# Editing a nanobody against an Actinomycetospora DUF2795 protein

Target, a DUF2795 domain-containing protein from Actinomycetospora (possibly one domain of it): MEDVKASAFADLLQDVAFPVRRPQIAAAVEGRGVDPLVRRKIEQIPDREYTDVFDIVVALSLTPAHLKGRRPL

Starting binder, a 126-residue nanobody: EVQLVESGGGLVQAGDSLRLSCTASGRTSSIYLMAWFRQAPGKEREFVSVILPLVDATDYADSVRGRFSISADSAKNTVYLQMNSLKPEDTAVYYCAVDQTPRPGPLRRPSDFDHWGQGTQVTVSS

Predicted structure:
Amino acid sequence: MEDVKASAFADLLQDVAFPVRRPQIAAAVEGRGVDPLVRRKIEQIPDREYTDVFDIVVALSLTPAHLKGRRPL
Amino acid sequence: EVQLVESGGGLVQAGDSLRLSCTASGRTSSIYLMAWFRQAPGKEREFVSVILPLVDATDYADSVRGRFSISADSAKNTVYLQMNSLKPEDTAVYYCAVDQTPRPGPLRRPSDFDHWGQGTQVTVSS
Repeated sequence: MEDVKASAFADLLQDVAFPVRRPQIAAAVEGRGVDPLVRRKIEQIPDREYTDVFDIVVALSLTPAHLKGRRPL
Repeated sequence: EVQLVESGGGLVQAGDSLRLSCTASGRTSSIYLMAWFRQAPGKEREFVSVILPLVDATDYADSVRGRFSISADSAKNTVYLQMNSLKPEDTAVYYCAVDQTPRPGPLRRPSDFDHWGQGTQVTVSS
């Protein structure tokens, strides 16, 4: 299964008003068919204010992916 | 250590395009972020664009968004900046920068980057 691209993730958040915190990020992707690994990473990022999509993607990239051999975001 | 070499700068007319390249050599295996900054005469070095190559995530300064495009070829340790619809205001020395130390933060300030190239001049005449 291909990794989720940052551009596809950005499209999921295009209607979100920044800044946002972790609960708003989780809500924005709810029910949208997001890769389960990305969904798990969202649960683990710091619960802080995120200023834009790039800020979120950086936090996701710093969050360990513990599933076998796959590294979405 | 890491060495960065920029190329592709030159003199062009307003409305033209240029493509800059930056190739990293040396200890490149831990490069986390690659970015372009620029410095016009009498001004401070300013952020232009950044890429997180692992996931192809990008960002741009508002002044270049929609006109410039950053991309990376990780197999060649090379980052590119495609500059379209150039304006005289884009005249500057363009610097490539890399960060090998992943950390939280804005990641758009010169102090966020570990290694820098010597720069390539871009001059846009009207």

The site is a helical patch of the target, where Phe54, Val57, Val58 and Leu62 form a hydrophobic surface beside Ser61. Neighboring loops carry charged residues, including Asp52 and Arg71.

Every structure and outcome here is computed, and none is measured. Numbering is sequential along each chain and follows no antibody scheme. All edits are to the running best binder, initially the starting sequence.

## Valine 50 to methionine, leucine 107 to phenylalanine

Val50 in CDR2 rests on target Phe54, and Leu107 in CDR3 on target Val58. Against the target, this design is predicted to perform worse than the running best. It has no reliable placement, perhaps because larger side chains crowd the helix.

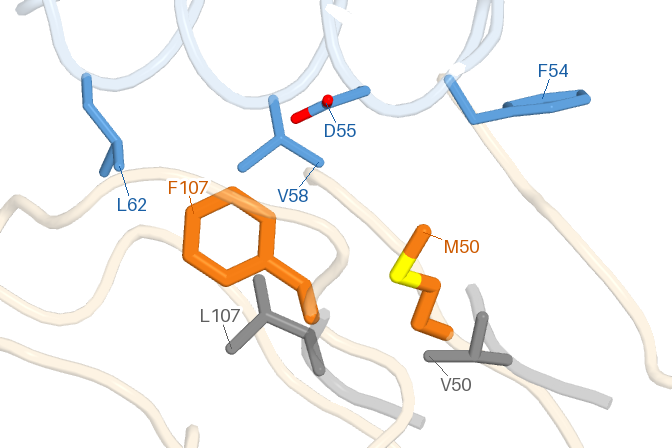
Leucine 107 to phenylalanine and valine 50 to methionine near target Phe54, Asp55, Val58 and Leu62, with old side chains gray, new ones orange and target residues blue. Throughout, dashed lines are the polar contacts of just the one model drawn; the text goes by what most predictions agree on, which may be fewer bonds.

## Tyrosine 32 to leucine, aspartate 59 to methionine

Tyr32 in CDR1 hydrogen-bonds to target Ser61 and contacts Leu62. Asp59 in CDR2 meets target Phe54, close to the like-charged Asp52. In simulations, this design is predicted to bind about as favorably as the running best, which stays. Its position is uncertain, but losing a hydrogen bond might offset relief from repulsion.

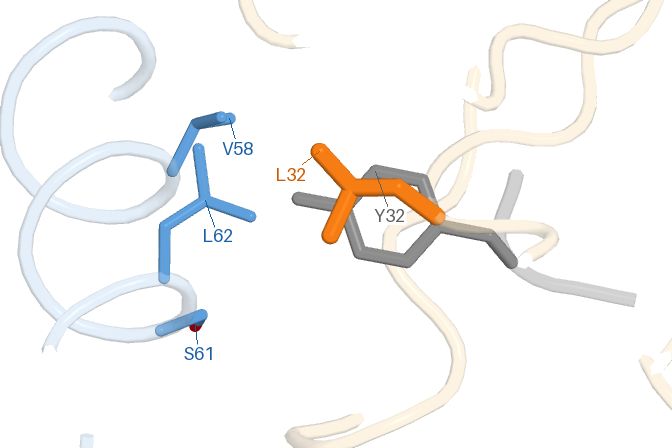
Tyrosine 32 to leucine near target Val58, Ser61 and Leu62.

## Leucine 52 to asparagine, valine 55 to leucine, proline 102 to phenylalanine

Leu52 grazes target Val57 and Ser61, Val55 contacts target Leu73, and Pro102 brushes target Leu62. The takeaway is that predicted binding deteriorates. No dependable complex emerges; a polar group beside the hydrophobic patch is one possible cause.

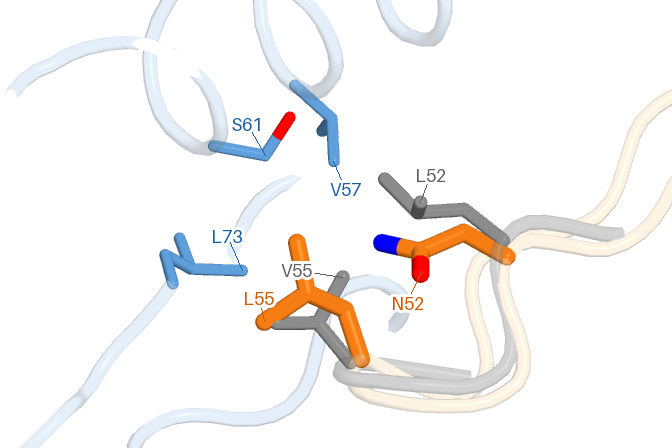
Valine 55 to leucine and leucine 52 to asparagine, overlaid on the earlier pose near target Val57, Ser61 and Leu73.

## Valine 50 to phenylalanine, leucine 54 to methionine

Val50 sits against target Phe54, and Leu54 against target Arg71. If these edits are applied, binding is expected to go down. The model cannot place this design with confidence, again suggesting limited room at binder position 50.

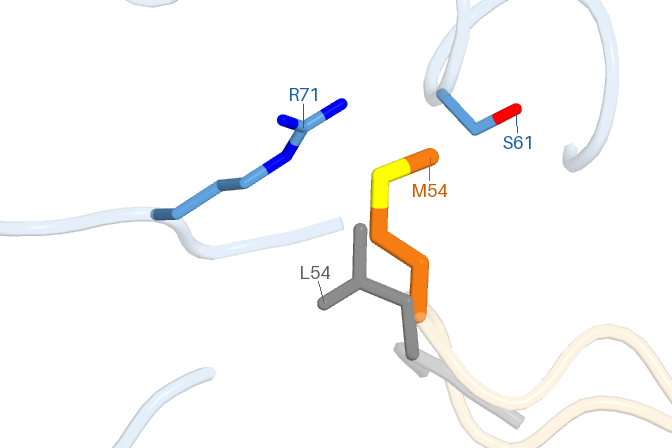
Leucine 54 to methionine, overlaid on the earlier pose near target Ser61 and Arg71.

## Valine 55 to tryptophan, proline 104 to valine

Val55 contacts target Leu73, and Pro104 contacts target Leu62. Carrying these edits, the binder is predicted to differ little from the running best, which stays. Trp55 reaches target Val4, Val57 and Ser61 and makes a backbone-to-backbone hydrogen bond with Ala6. Val104 only skims target Leu62, and Tyr32 loses its packing there, so gains and losses may cancel.

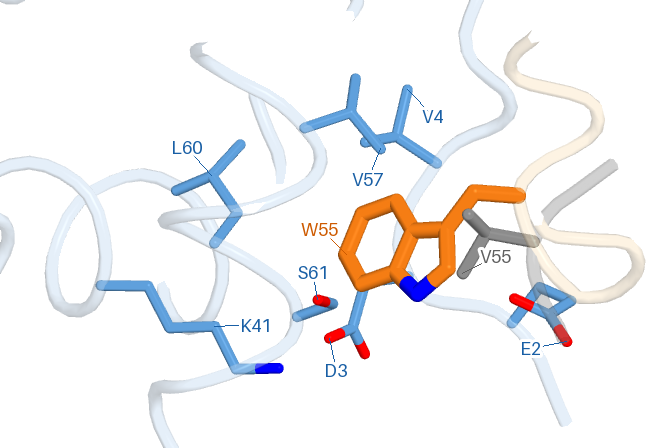
Valine 55 to tryptophan near target Val4, Val57 and Ser61.

## Leucine 54 to valine, threonine 58 to isoleucine, leucine 107 to proline

Leu54 leans on target Arg71, Thr58 grazes target Phe54, and Leu107 meets target Val58. Under these edits, predicted affinity holds steady, and none is kept. Val54 has no lasting contact and Ile58 stays marginal, while Pro107 covers target Phe54 and Val58, possibly compensating.

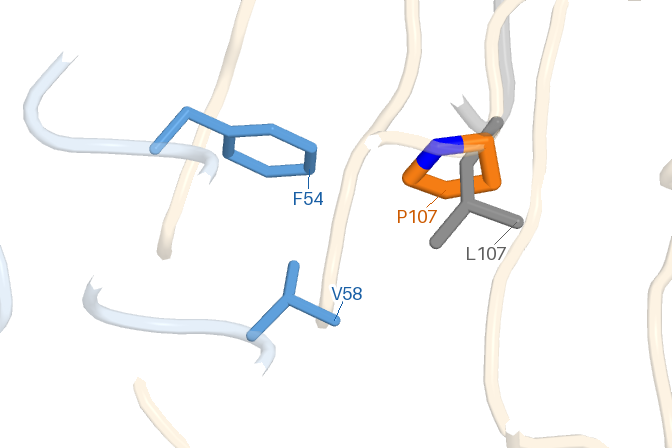
Leucine 107 to proline near target Phe54 and Val58.

## Tyrosine 32 to alanine, leucine 54 to isoleucine, proline 104 to threonine

Tyr32 engages target Ser61 and Leu62, Leu54 meets target Arg71, and Pro104 meets target Leu62. This design is predicted to perform on par with the running best, which stays. Ala32 falls out of contact. Ile54 touches target Asp3 and forms a backbone hydrogen bond to Lys5, while Thr104 reaches target Pro46 and Ala59. These contacts may make up for the missing tyrosine.

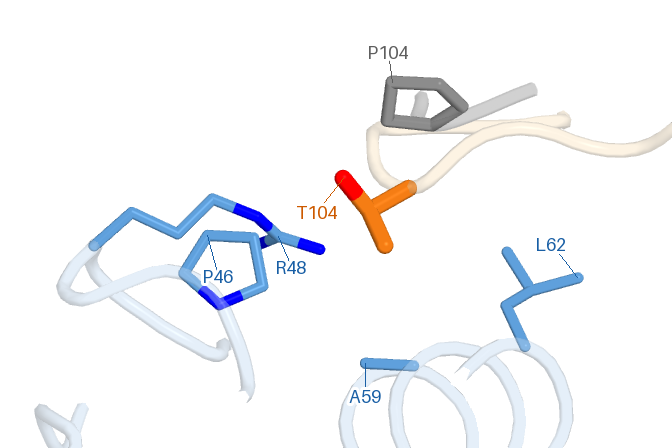
Proline 104 to threonine near target Pro46, Arg48, Ala59 and Leu62.

## Leucine 52 to glycine, aspartate 59 to serine, arginine 108 to asparagine

Leu52 brushes target Val57 and Ser61, Asp59 lies by target Asp52 and Phe54, and Arg108 forms a salt bridge with that same aspartate. In simulations, this design is predicted to bind less favorably than the running best. Its placement is unresolved. Losing the salt bridge and leucine's bulk may outweigh any relief from repulsion.

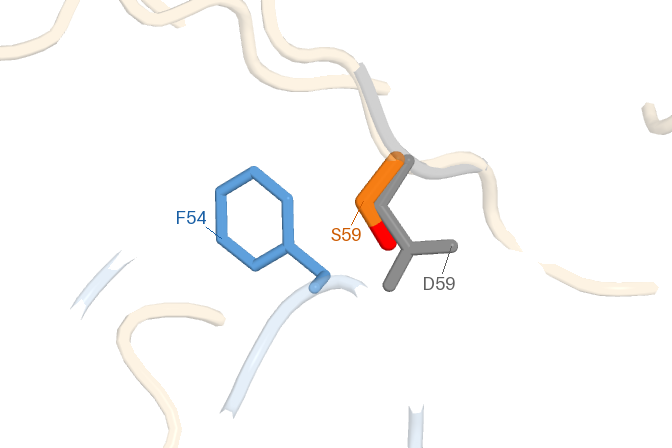
Aspartate 59 to serine, overlaid on the earlier pose near target Phe54.

## Aspartate 59 to tryptophan, proline 104 to asparagine, leucine 107 to asparagine

Asp59 lies by target Asp52 and Phe54, Pro104 on target Leu62, and Leu107 on target Val58. The takeaway is that predicted binding improves greatly, and this design becomes the running best.

Trp59 lies against target Asp52 and Phe54, replacing a like charge with a broad, neutral ring. Asn104 meets target Pro46 and Ala59 and hydrogen-bonds to Arg48, while Asn107 only grazes target Val58. The ring and the hydrogen bond plausibly help, though the three edits cannot be separated.

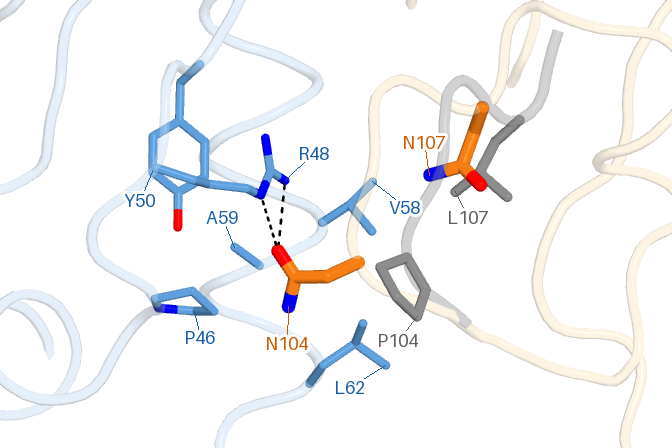
Proline 104 and leucine 107 to asparagine near target Pro46, Arg48, Val58 and Ala59.

## Leucine 52 to isoleucine, alanine 57 to glycine, proline 102 to serine

Leu52 now rests on target Phe54 and Val58, Ala57 on target Phe54, and Pro102 on target Leu62. If these edits are applied, binding is expected to drop sharply. No trustworthy arrangement appears. Together they may disturb hydrophobic packing and loosen both loops.

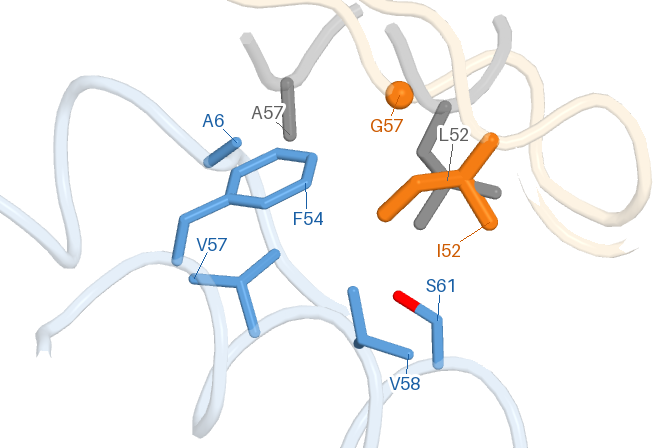
Leucine 52 to isoleucine and alanine 57 to glycine near target Phe54, Val57 and Val58.

## Valine 50 to leucine, proline 106 to tyrosine

Val50 contacts target Phe54, and Pro106 skims target Thr51, Phe54 and Asp55. Carrying these edits, the binder is predicted to be much weaker than the running best. It finds no convincing position, possibly because both edits add bulk around target Phe54.

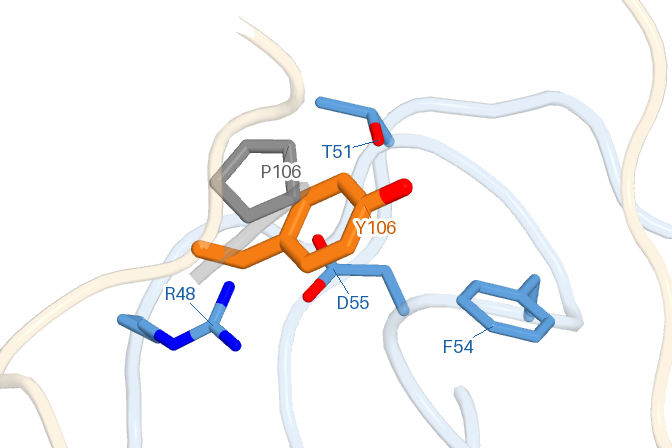
Proline 106 to tyrosine, overlaid on the earlier pose near target Arg48, Thr51, Phe54 and Asp55.

## Alanine 57 to methionine, asparagine 104 to aspartate, glycine 105 to histidine

Ala57 touches target Phe54. Asn104 meets target Pro46 and Ala59 and hydrogen-bonds to Arg48, and Gly105 brushes target Arg48 and Asp55. Under these edits, predicted affinity falls steeply, and the complex is poorly defined. Aspartate could in principle pair with the arginine, but the two larger side chains may not fit.

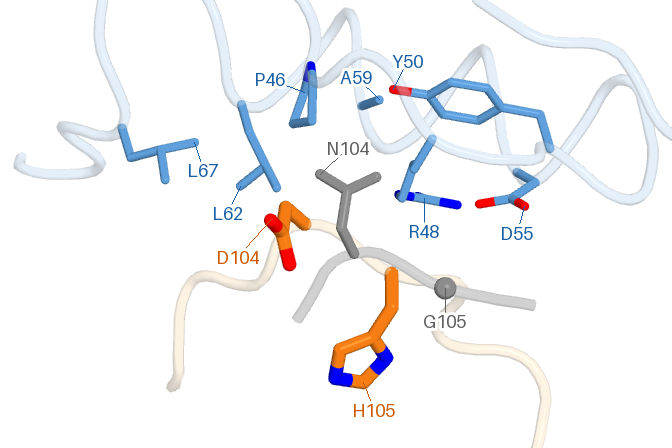
Asparagine 104 to aspartate and glycine 105 to histidine near target Pro46, Arg48 and Asp55.

## Tryptophan 59 to aspartate, threonine 101 to valine, asparagine 104 to tyrosine

Trp59 covers target Asp52 and Phe54, Thr101 has no lasting contact, and Asn104 engages target Pro46, Ala59 and Arg48. This design is predicted to perform worse than the running best.

Asp59 again sits near the target's like charge, and Val101 stays out of contact. Tyr104 meets target Pro46, Ala59 and Leu62 but lacks the bond to Arg48, which Gly105's backbone picks up. Renewed repulsion is a plausible contributor.

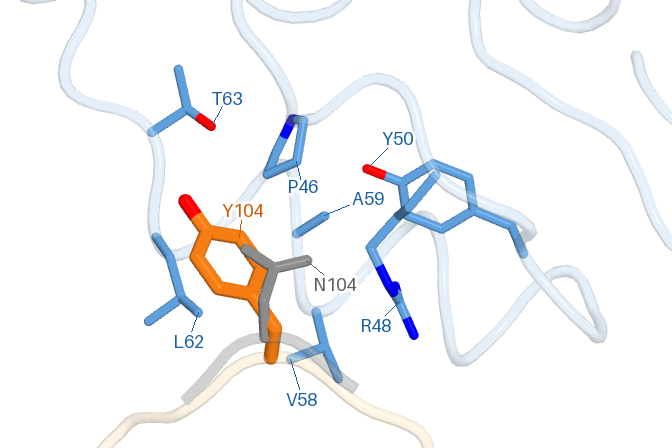
Asparagine 104 to tyrosine near target Pro46, Arg48, Ala59 and Leu62.

## Leucine 54 to isoleucine, aspartate 99 to threonine

Leu54 rests on target Arg71, while Asp99 in CDR3 has no steady partner on the target. In simulations, this design is predicted to bind more favorably, and it becomes the running best.

Ile54 only brushes target Ser61 and Arg71, and Thr99 stays out of contact. Tyr32 gains a hydrogen bond to target Ser61's backbone, and Asn104 loses contact with target Ala59. The edited residues' contacts do not explain the gain, which may reflect a shift in the loops.

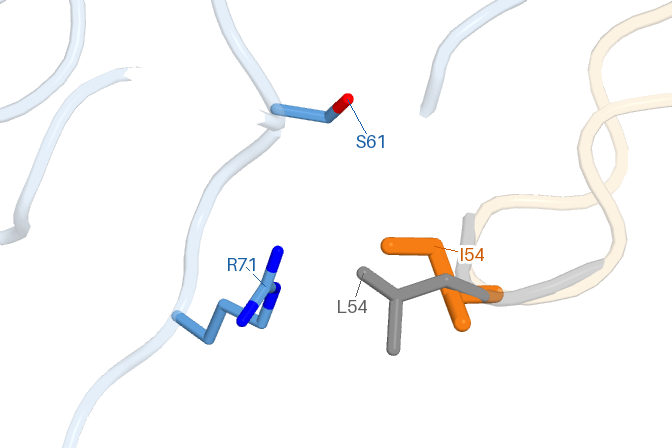
Leucine 54 to isoleucine near target Ser61 and Arg71.

## Valine 50 to tyrosine, alanine 57 to valine, proline 106 to lysine

Val50 and Ala57 both touch target Phe54, and Pro106 rests on target Thr51. The takeaway is that predicted binding deteriorates badly, with no reliable placement. Crowding around the target's ring is plausible, as is a change in CDR3 shape without the proline.

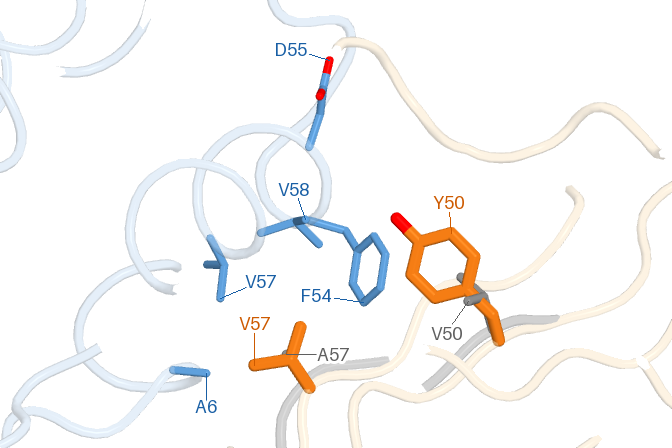
Alanine 57 to valine and valine 50 to tyrosine, overlaid on the earlier pose near target Phe54, Val57 and Val58.

## Alanine 57 to aspartate, asparagine 104 to histidine

Ala57 meets target Phe54, while Asn104 touches target Pro46 and hydrogen-bonds to Arg48. If these edits are applied, binding is expected to go far down.

Asp57 presses against target Ala6, Phe54 and Val57, probably a costly setting for a charge. His104 meets target Pro46, Ala59 and Leu62 without bonding to Arg48, and Tyr32 loses its bond to target Ser61's backbone. Extra packing seems not to repay these costs.

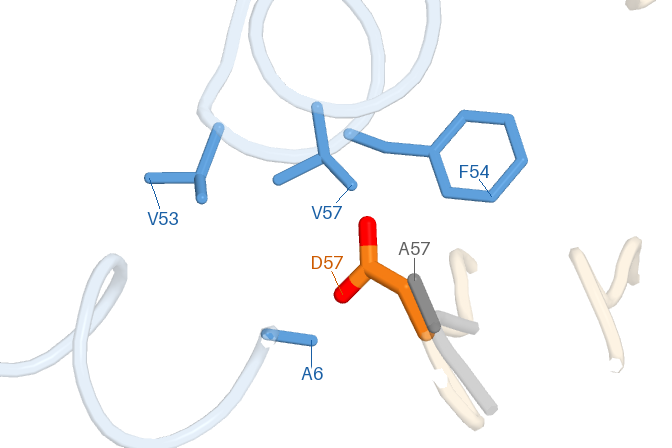
Alanine 57 to aspartate near target Ala6, Val53, Phe54 and Val57.

## What this target wants from a binder

The overall best design is: EVQLVESGGGLVQAGDSLRLSCTASGRTSSIYLMAWFRQAPGKEREFVSVILPIVDATWYADSVRGRFSISADSAKNTVYLQMNSLKPEDTAVYYCAVTQTPRNGPNRRPSDFDHWGQGTQVTVSS

It carries leucine 54 to isoleucine, aspartate 59 to tryptophan, aspartate 99 to threonine, proline 104 to asparagine and leucine 107 to asparagine. It is predicted to bind far better than the start, with moderate confidence in the interface.

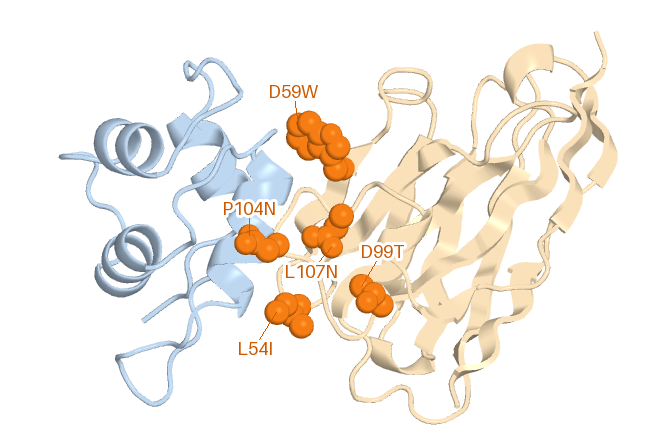
The final complex, with the target pale blue, the binder pale orange and side chains that differ from the start as orange spheres.

The predictions favor a close hydrophobic fit around target Phe54, from the binder's Val50, Leu52, Ala57 and Trp59. Trp59 also hydrogen-bonds to target Asp52, which forms a salt bridge with binder Arg108. Binder Pro102, Pro106 and Val55 add nonpolar contacts with target Leu62, Thr51 and Leu73, respectively.

At the edges, the predictions favor hydrogen-bonding side chains: binder Asn104 for target Arg48, and binder Tyr32 for target Ser61 and Arg71, although designs without that tyrosine are predicted to roughly match the start.

Because edits always come in groups, single-position preferences remain inferences. With that caveat, the predictions argue against enlarging binder Val50, replacing Leu52 or Ala57, trading Asn104 for a bulky ring, or placing a negative charge beside target Asp52.